Scientist: The target is a DUF2642 domain-containing protein from Paenibacillus: MSCKTQESLHDRAQRLLNQEALIVLGDDRELEGVILFMSSSCLVLRVCSDEVHLRVKIPFCKIREIFPGGGE

The starting antibody Fv, numbered sequentially along each chain, is: VH: DVQLVESGGGLVQPGGSRKLSCAASGFTFSDRYFHWVRQAPEKGLEWVAYINDDGSEKYYADTVKGRFTISRDNPKNTLFLQMTSLRSEDTAMYYCARSVSSKSGKFNIIRVWGAGTTVTVSS VL: DIQLTQSPASLAVSLGQRVTISCRASESVKYKNTNLLQWYQQKPGQPPKLLIYAADYVLSGVPARFSGSGSGTDFSLNIHPVEEDDIAMYFCQQNKKFPFTFGGGTKLEIK

The two are predicted to dock like this:
Amino acid sequence: MSCKTQESLHDRAQRLLNQEALIVLGDDRELEGVILFMSSSCLVLRVCSDEVHLRVKIPFCKIREIFPGGGE
Amino acid sequence: DVQLVESGGGLVQPGGSRKLSCAASGFTFSDRYFHWVRQAPEKGLEWVAYINDDGSEKYYADTVKGRFTISRDNPKNTLFLQMTSLRSEDTAMYYCARSVSSKSGKFNIIRVWGAGTTVTVSS
Amino acid sequence: DIQLTQSPASLAVSLGQRVTISCRASESVKYKNTNLLQWYQQKPGQPPKLLIYAADYVLSGVPARFSGSGSGTDFSLNIHPVEEDDIAMYFCQQNKKFPFTFGGGTKLEIK
Repeated sequence: MSCKTQESLHDRAQRLLNQEALIVLGDDRELEGVILFMSSSCLVLRVCSDEVHLRVKIPFCKIREIFPGGGE
Repeated sequence: DVQLVESGGGLVQPGGSRKLSCAASGFTFSDRYFHWVRQAPEKGLEWVAYINDDGSEKYYADTVKGRFTISRDNPKNTLFLQMTSLRSEDTAMYYCARSVSSKSGKFNIIRVWGAGTTVTVSS
Repeated sequence: DIQLTQSPASLAVSLGQRVTISCRASESVKYKNTNLLQWYQQKPGQPPKLLIYAADYVLSGVPARFSGSGSGTDFSLNIHPVEEDDIAMYFCQQNKKFPFTFGGGTKLEIK
């Protein structure tokens, strides 16, 4: 199964490394968090929910769009 | 499939009232943020109103403040625009729109649009 | 309120040419390091469609011939090369503060 990465999404993740981002998935779910790490095929997002910090590995092929977040 | 379907438009006399509905499907409605945007015939876009996920925050354009009320029924996956004291300049296509936004309300970007419903205010 | 002034109001160009549409804000739309300005395309009989967000992020699936630039108060949408499919109205929009506002629109035609 080939999970091909769109170059523009990889570039957007690079621009937002270590910053808040809003990730829209291919199934339209939205995740908000800090992009901690990325490779050629995925990114790792730190999501804070109810005072719990979770690290979520998200393949780029599952991402529809990456928006800058409103972190303070 | 993500879908927003407006209804409730039509012809109304000046001073009248009308309630628009926007039925949503294909996504979790209760944690999303919505707007109404209108477009007069052969004119540009005008932002009308915003509502956050639980309805605790609402904002309106000055042109409609005091006359229009945005609301939502999360169990029914429906957004509303209650319009009162309608004027001829309110004649427009009304779009329901869903935005992407952080929990803080910053970076609120309108992304998904319905097809619109037309309101015509005429004697 | 932040007013957005677009220019030109309309233009007609030949296929393959470059189009530049300008959007000027009455005050800065920049928050931290992000310009809170979008570009929308509206084809005849259709609702608007998001093309570019945060000034220069081209939405996935939008052709590479579209690009955005600018910062603070002065922004541009560029289309090169222009194709028949690009006949539309184009609107800039700010989301820095309520009320959100749109530019007056630019009508693009092919001569």

How does it sit?

Colleague: VH R32, R98 and R111 form salt bridges with target D28, while CDR-H3 lies over target L22 and F67. VL framework residue Y53 covers the target strand from E65 to P68, and CDR-L2 reaches the helix bearing target R12 and R15. All structures and binding effects here are computed estimates, untested by experiment.

Scientist: What about VH K103P+R111Y, in CDR-H3? The K103 backbone hydrogen-bonds to target E32, and R111 pairs with target D28 and rests on F67, near the like-charged R64.

Colleague: It scores below the starting design, which remains the baseline. No reliable pose emerges. Proline lacks a backbone NH and stiffens loops, which may disrupt the E32 bond, but either edit could be responsible.

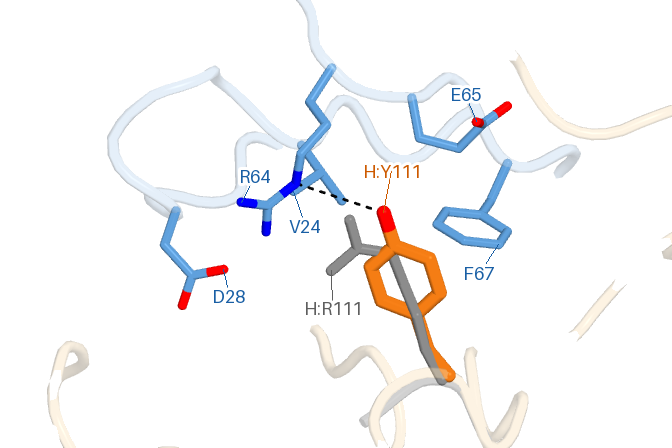
VH R111Y near target D28, R64, E65 and F67, with the old side chain gray, the new one orange and target residues blue. Only one of the repeated predictions is pictured each time, with dashes for its possible hydrogen bonds; the text goes by what most predictions agree on, which may be fewer bonds.

Scientist: And VH R32Y with VL L36N+F100W? R32, in CDR-H1, bridges target D28 and E30, while neither VL residue makes steady contact.

Colleague: It scores about level, so the baseline stays. Y32 only grazes E30, and the pose shifts. VL N36 reaches target G70 and G71, VH K106 pairs with target E20, and VL W100 stays clear. The gains may offset the lost salt bridges.

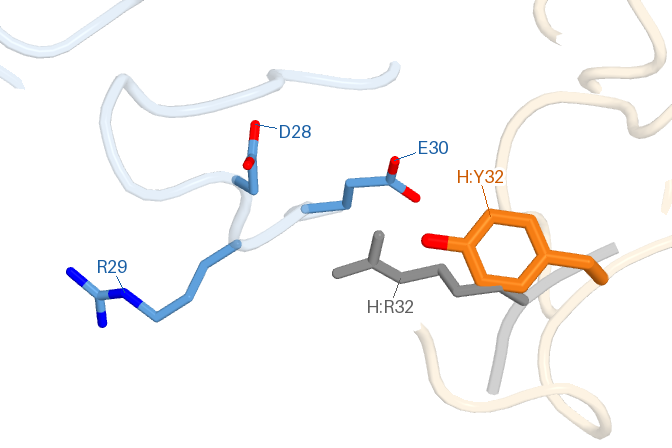
VH R32Y beside target D28, R29 and E30.

Scientist: What does VL Y57D do? That CDR-L2 tyrosine lies against target R12 and R15.

Colleague: The mutant is far less likely to bind, by the model, and has no dependable pose. An acid seems a natural partner for arginines, but they probably favor the broad ring, which short aspartate cannot replace.

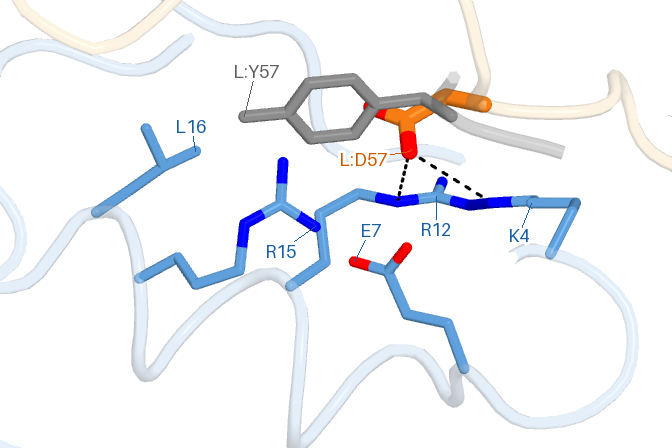
VL Y57D with target R12, R15 and L16.

Scientist: Take VH S102L with VL Y53H+L59R. S102, in CDR-H3, brushes target L22, E32 and G70. Y53 hydrogen-bonds to target E65 and I66, and L59, in CDR-L2, leans on E65.

Colleague: That scores below the baseline. L102 packs against L22 and E32, and R59 pairs with E65, but H53 keeps only target F67 and P68, and VL S60 loses its E65 bonds. The lost hydrogen bonds plausibly outweigh the gains.

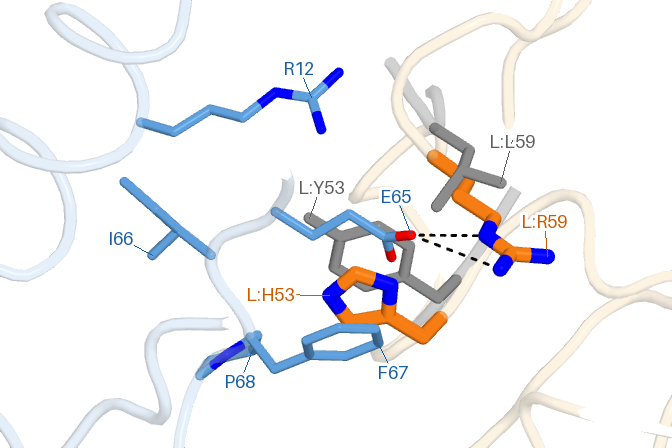
VL Y53H+L59R around target R12, E65, I66, F67 and P68.

Scientist: How about VH R32N+S102E? R32 holds target D28 and E30, and S102 sits near target E32.

Colleague: It scores far below the baseline, with no trustworthy pose. Removing a positive charge and adding a negative one probably suits this acidic patch poorly, though the effects can't be separated.

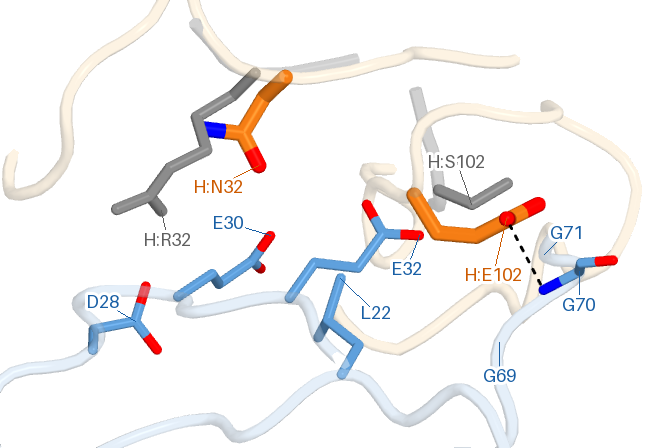
VH R32N+S102E with target L22, D28, E30 and E32.

Scientist: What of VH S102F with VL T34V? S102 hardly reaches the target, and T34, in CDR-L1, rests on target P68.

Colleague: By the model, this mutant is far more likely to bind, and it becomes the baseline. F102 spreads across target E20, A21, L22, E32, P68 and G69, while V34 keeps P68. The ring seems to fill space that serine leaves empty, although valine may contribute too.

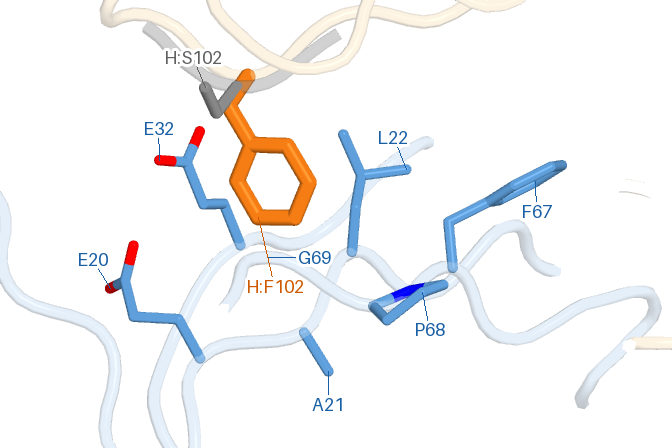
VH S102F among target E20, A21, L22, E32, P68 and G69.

Scientist: And VL Y53V+S60G? Y53 now hydrogen-bonds to target R12 as well as E65 and I66, and S60, in CDR-L2, bonds to target R64 and E65.

Colleague: It falls below the baseline. V53 touches only target F67 and P68, and G60 keeps just a backbone bond to E65. Both edits remove hydroxyls, probably loosening the hold on this strand.

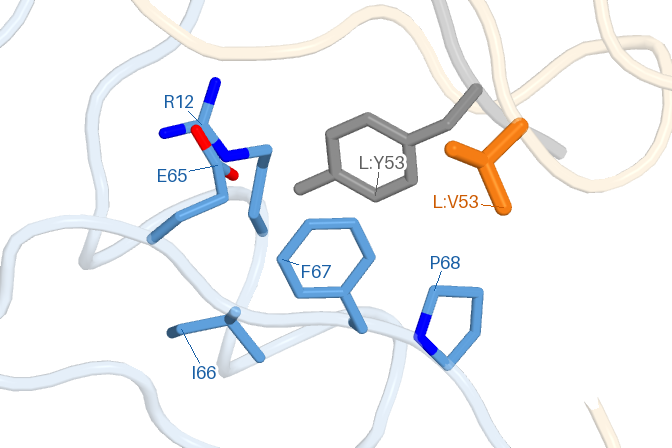
VL Y53V with target R12, E65, I66, F67 and P68.

Scientist: What happens with VL V58L? This CDR-L2 residue bonds to target R12 through its backbone.

Colleague: The score is essentially unchanged, and the edit isn't kept. Leucine makes the same bond, which presumably depends little on the side chain.

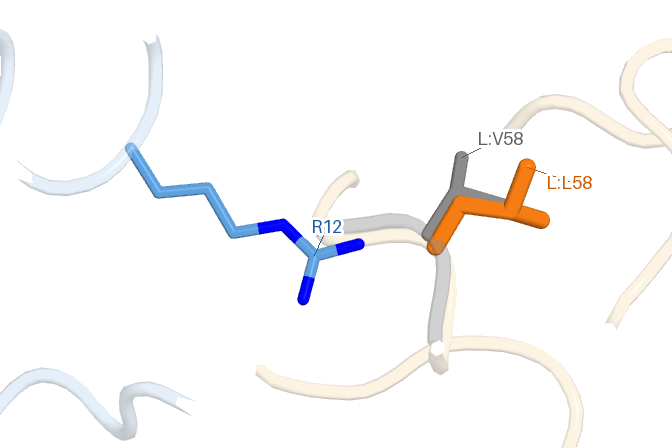
VL V58L beside target R12.

Scientist: Consider VH R32Y+F102S with VL V34T. That changes the partner of target D28 and E30, the ring over L22, and the valine on P68.

Colleague: It lands far below the baseline. The pose shifts, Y32 and S102 barely reach the target, and VH R98 loses D28, while T34 keeps P68. Losing both the ring and the salt bridges is the likely cost.

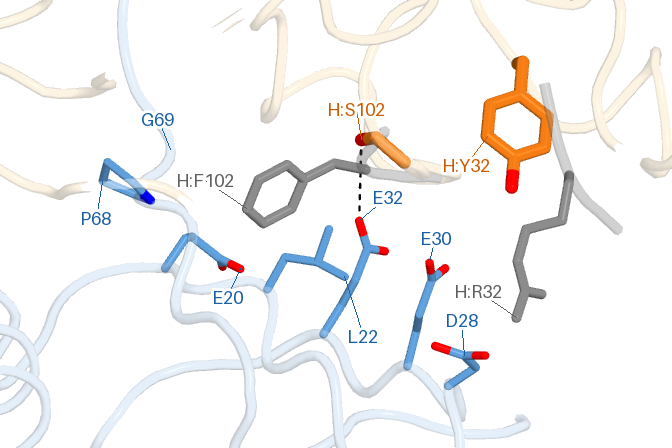
VH R32Y+F102S with target L22, D28, E30, E32 and P68.

Scientist: What about VH I109V, in CDR-H3, where isoleucine touches target F67?

Colleague: It scores about the same, so I109 stays. Valine still reaches F67, suggesting the extra carbon matters little.

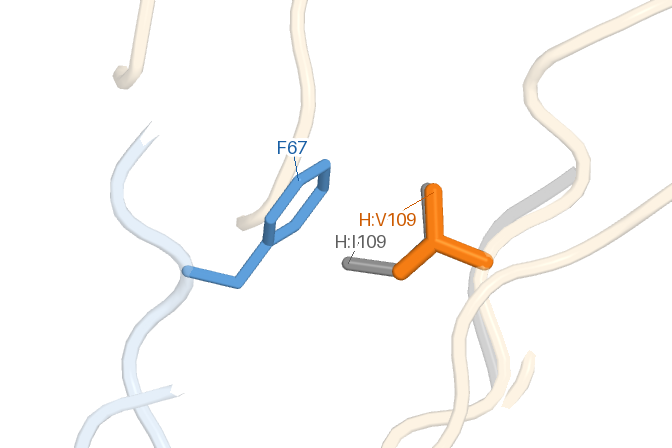
VH I109V against target F67.

Scientist: And VH F107I? That CDR-H3 ring lies on target G69 and G70.

Colleague: This mutant scores above the baseline and replaces it. I107 touches only G69, while VH V100 regains target L22, and VH F102 trades target E20 for F67. The smaller side chain may let the loop settle onto that hydrophobic surface.

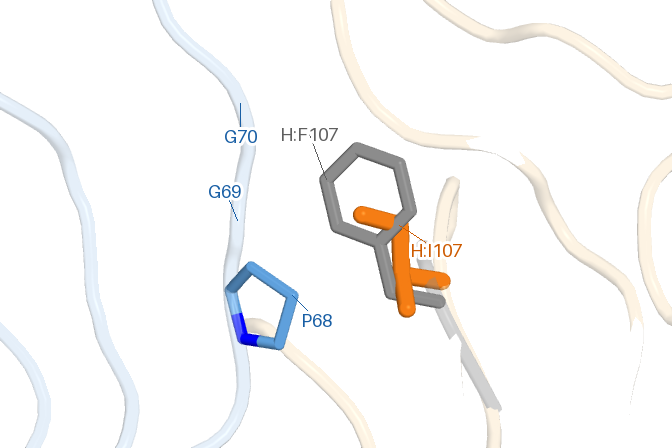
VH F107I near target P68, G69 and G70.

Scientist: How does VH F102S+K103P with VL V34T fare? F102 covers the patch around target L22, K103 bonds to target E32 and C48, and V34 touches P68.

Colleague: The model makes it far less likely to bind and finds no convincing pose. Removing the ring while constraining the next residue probably unseats CDR-H3, though no edit is isolated.

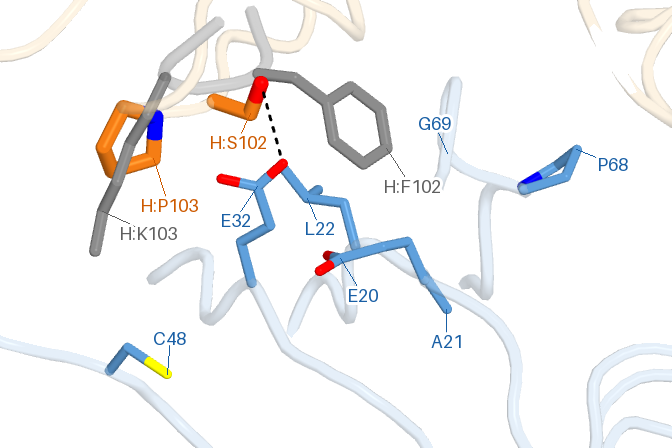
VH F102S+K103P with target L22, E32, C48 and P68.

Scientist: What about VH R111Y with VL V58L+L59R? R111 still sits by target D28, R64 and F67, V58 bonds to target R12, and L59 touches E65.

Colleague: It scores above the baseline, and all three edits carry forward. Y111 packs against E65 and F67, L58 keeps its backbone bond, and R59 only skims E65. Relieving repulsion from R64 may outweigh the lost D28 bridge, but the credit is shared. R111Y's presence here also makes K103P the likelier problem in their earlier pairing.

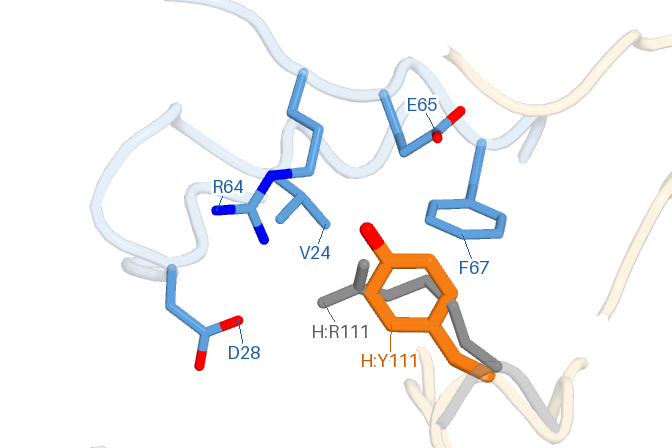
VH R111Y with target D28, R64, E65 and F67.

Scientist: Take VH F102M with VL Y31A+Y57N. F102 spans target L22 and F67 to G69, Y31 in CDR-L1 grazes G69, and Y57 covers target R12, R15, L16 and P68.

Colleague: That scores far below the baseline. M102 keeps L22 but misses F67 to G69, A31 makes no lasting contact, and N57 holds only R12. The narrower coverage at 102 and 57 probably explains the drop.

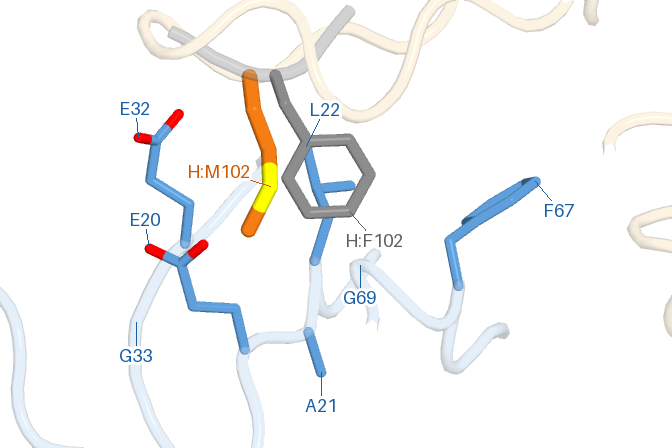
VH F102M among target E20, A21, L22, E32, F67 and G69.

Scientist: And VH S101W with VL Y53F+Y57F? S101, in CDR-H3, brushes target L22 and E32. Both tyrosines pack against the target, and Y53 also hydrogen-bonds to R12, E65 and I66.

Colleague: It is less likely to bind than the baseline, by the model. Both phenylalanines preserve the packing, but F53 loses the hydrogen bonds, and W101 adds no real contact. The missing Y53 hydroxyl is a plausible cause, though CDR-H3 contacts also rearrange.

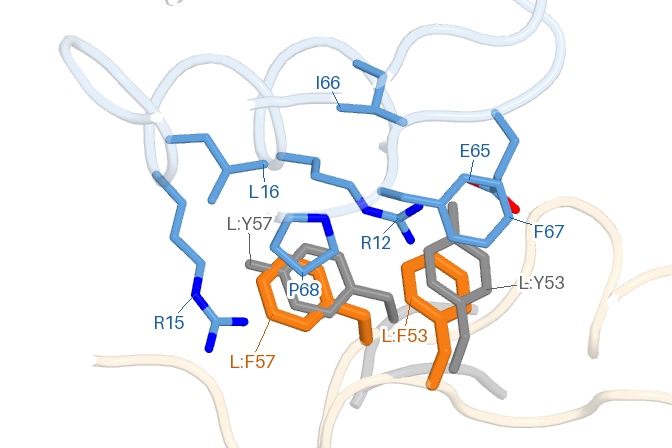
VL Y53F+Y57F with target R12, R15, L16, E65, I66, F67 and P68.

Scientist: What does VH F102G do? The ring touches target A21, L22, E32 and F67 to G69.

Colleague: It scores far below the baseline. Glycine makes just a backbone bond to target E30, and VH K103 loses its packing on E32 and its bond to C48. This lone edit supports the ring as a central anchor, though glycine's flexibility may add to the loss.

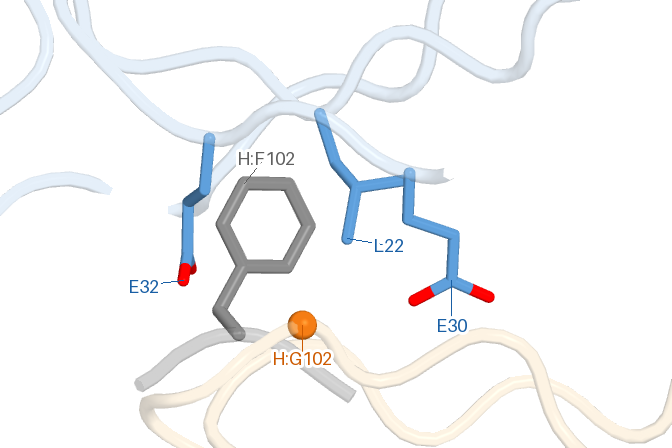
VH F102G near target L22, E30 and E32, with the old binder laid onto the new pose.

Scientist: Which design is best overall?

Colleague: The one with VH S102F+F107I+R111Y and VL T34V+V58L+L59R. It scores far above the start, with a confidently predicted interface: VH: DVQLVESGGGLVQPGGSRKLSCAASGFTFSDRYFHWVRQAPEKGLEWVAYINDDGSEKYYADTVKGRFTISRDNPKNTLFLQMTSLRSEDTAMYYCARSVSFKSGKINIIYVWGAGTTVTVSS VL: DIQLTQSPASLAVSLGQRVTISCRASESVKYKNVNLLQWYQQKPGQPPKLLIYAADYLRSGVPARFSGSGSGTDFSLNIHPVEEDDIAMYFCQQNKKFPFTFGGGTKLEIK

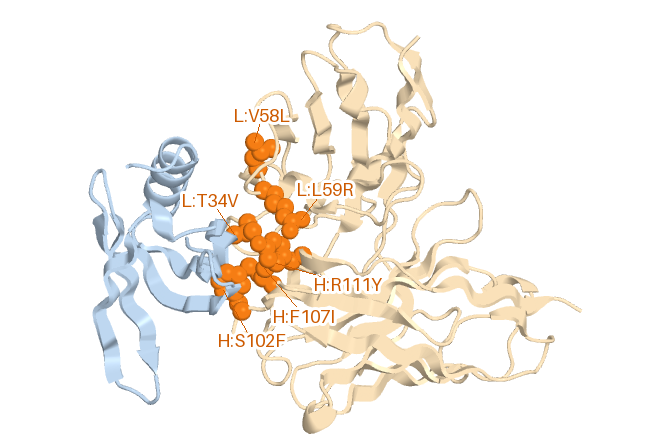
The final complex, with the target pale blue, the binder pale orange and side chains that differ from the start as orange spheres.

Scientist: So what does this target want from a binder?

Colleague: The predictions favor aromatic rings over its exposed surfaces: phenylalanine at VH 102 across target L22 and F67 to G69, and a ring at VL 57 against target R12 and R15. VL 53 appears to need tyrosine, hydroxyl included, for the E65 to P68 strand, although it only changes in combinations.

Nearby, they favor isoleucine over phenylalanine at VH 107 and accept isoleucine or valine at VH 109. VH R32 and R98 supply positive charge for target D28 and E30, though one mutant does without those bridges at little cost. Tyrosine at VH 111 seems to suit the spot near target R64.

They argue against a tiny side chain at VH 102 and aspartate at VL 57. Less certainly, they also disfavor proline at VH 103 and added negative charge beside target E30 and E32.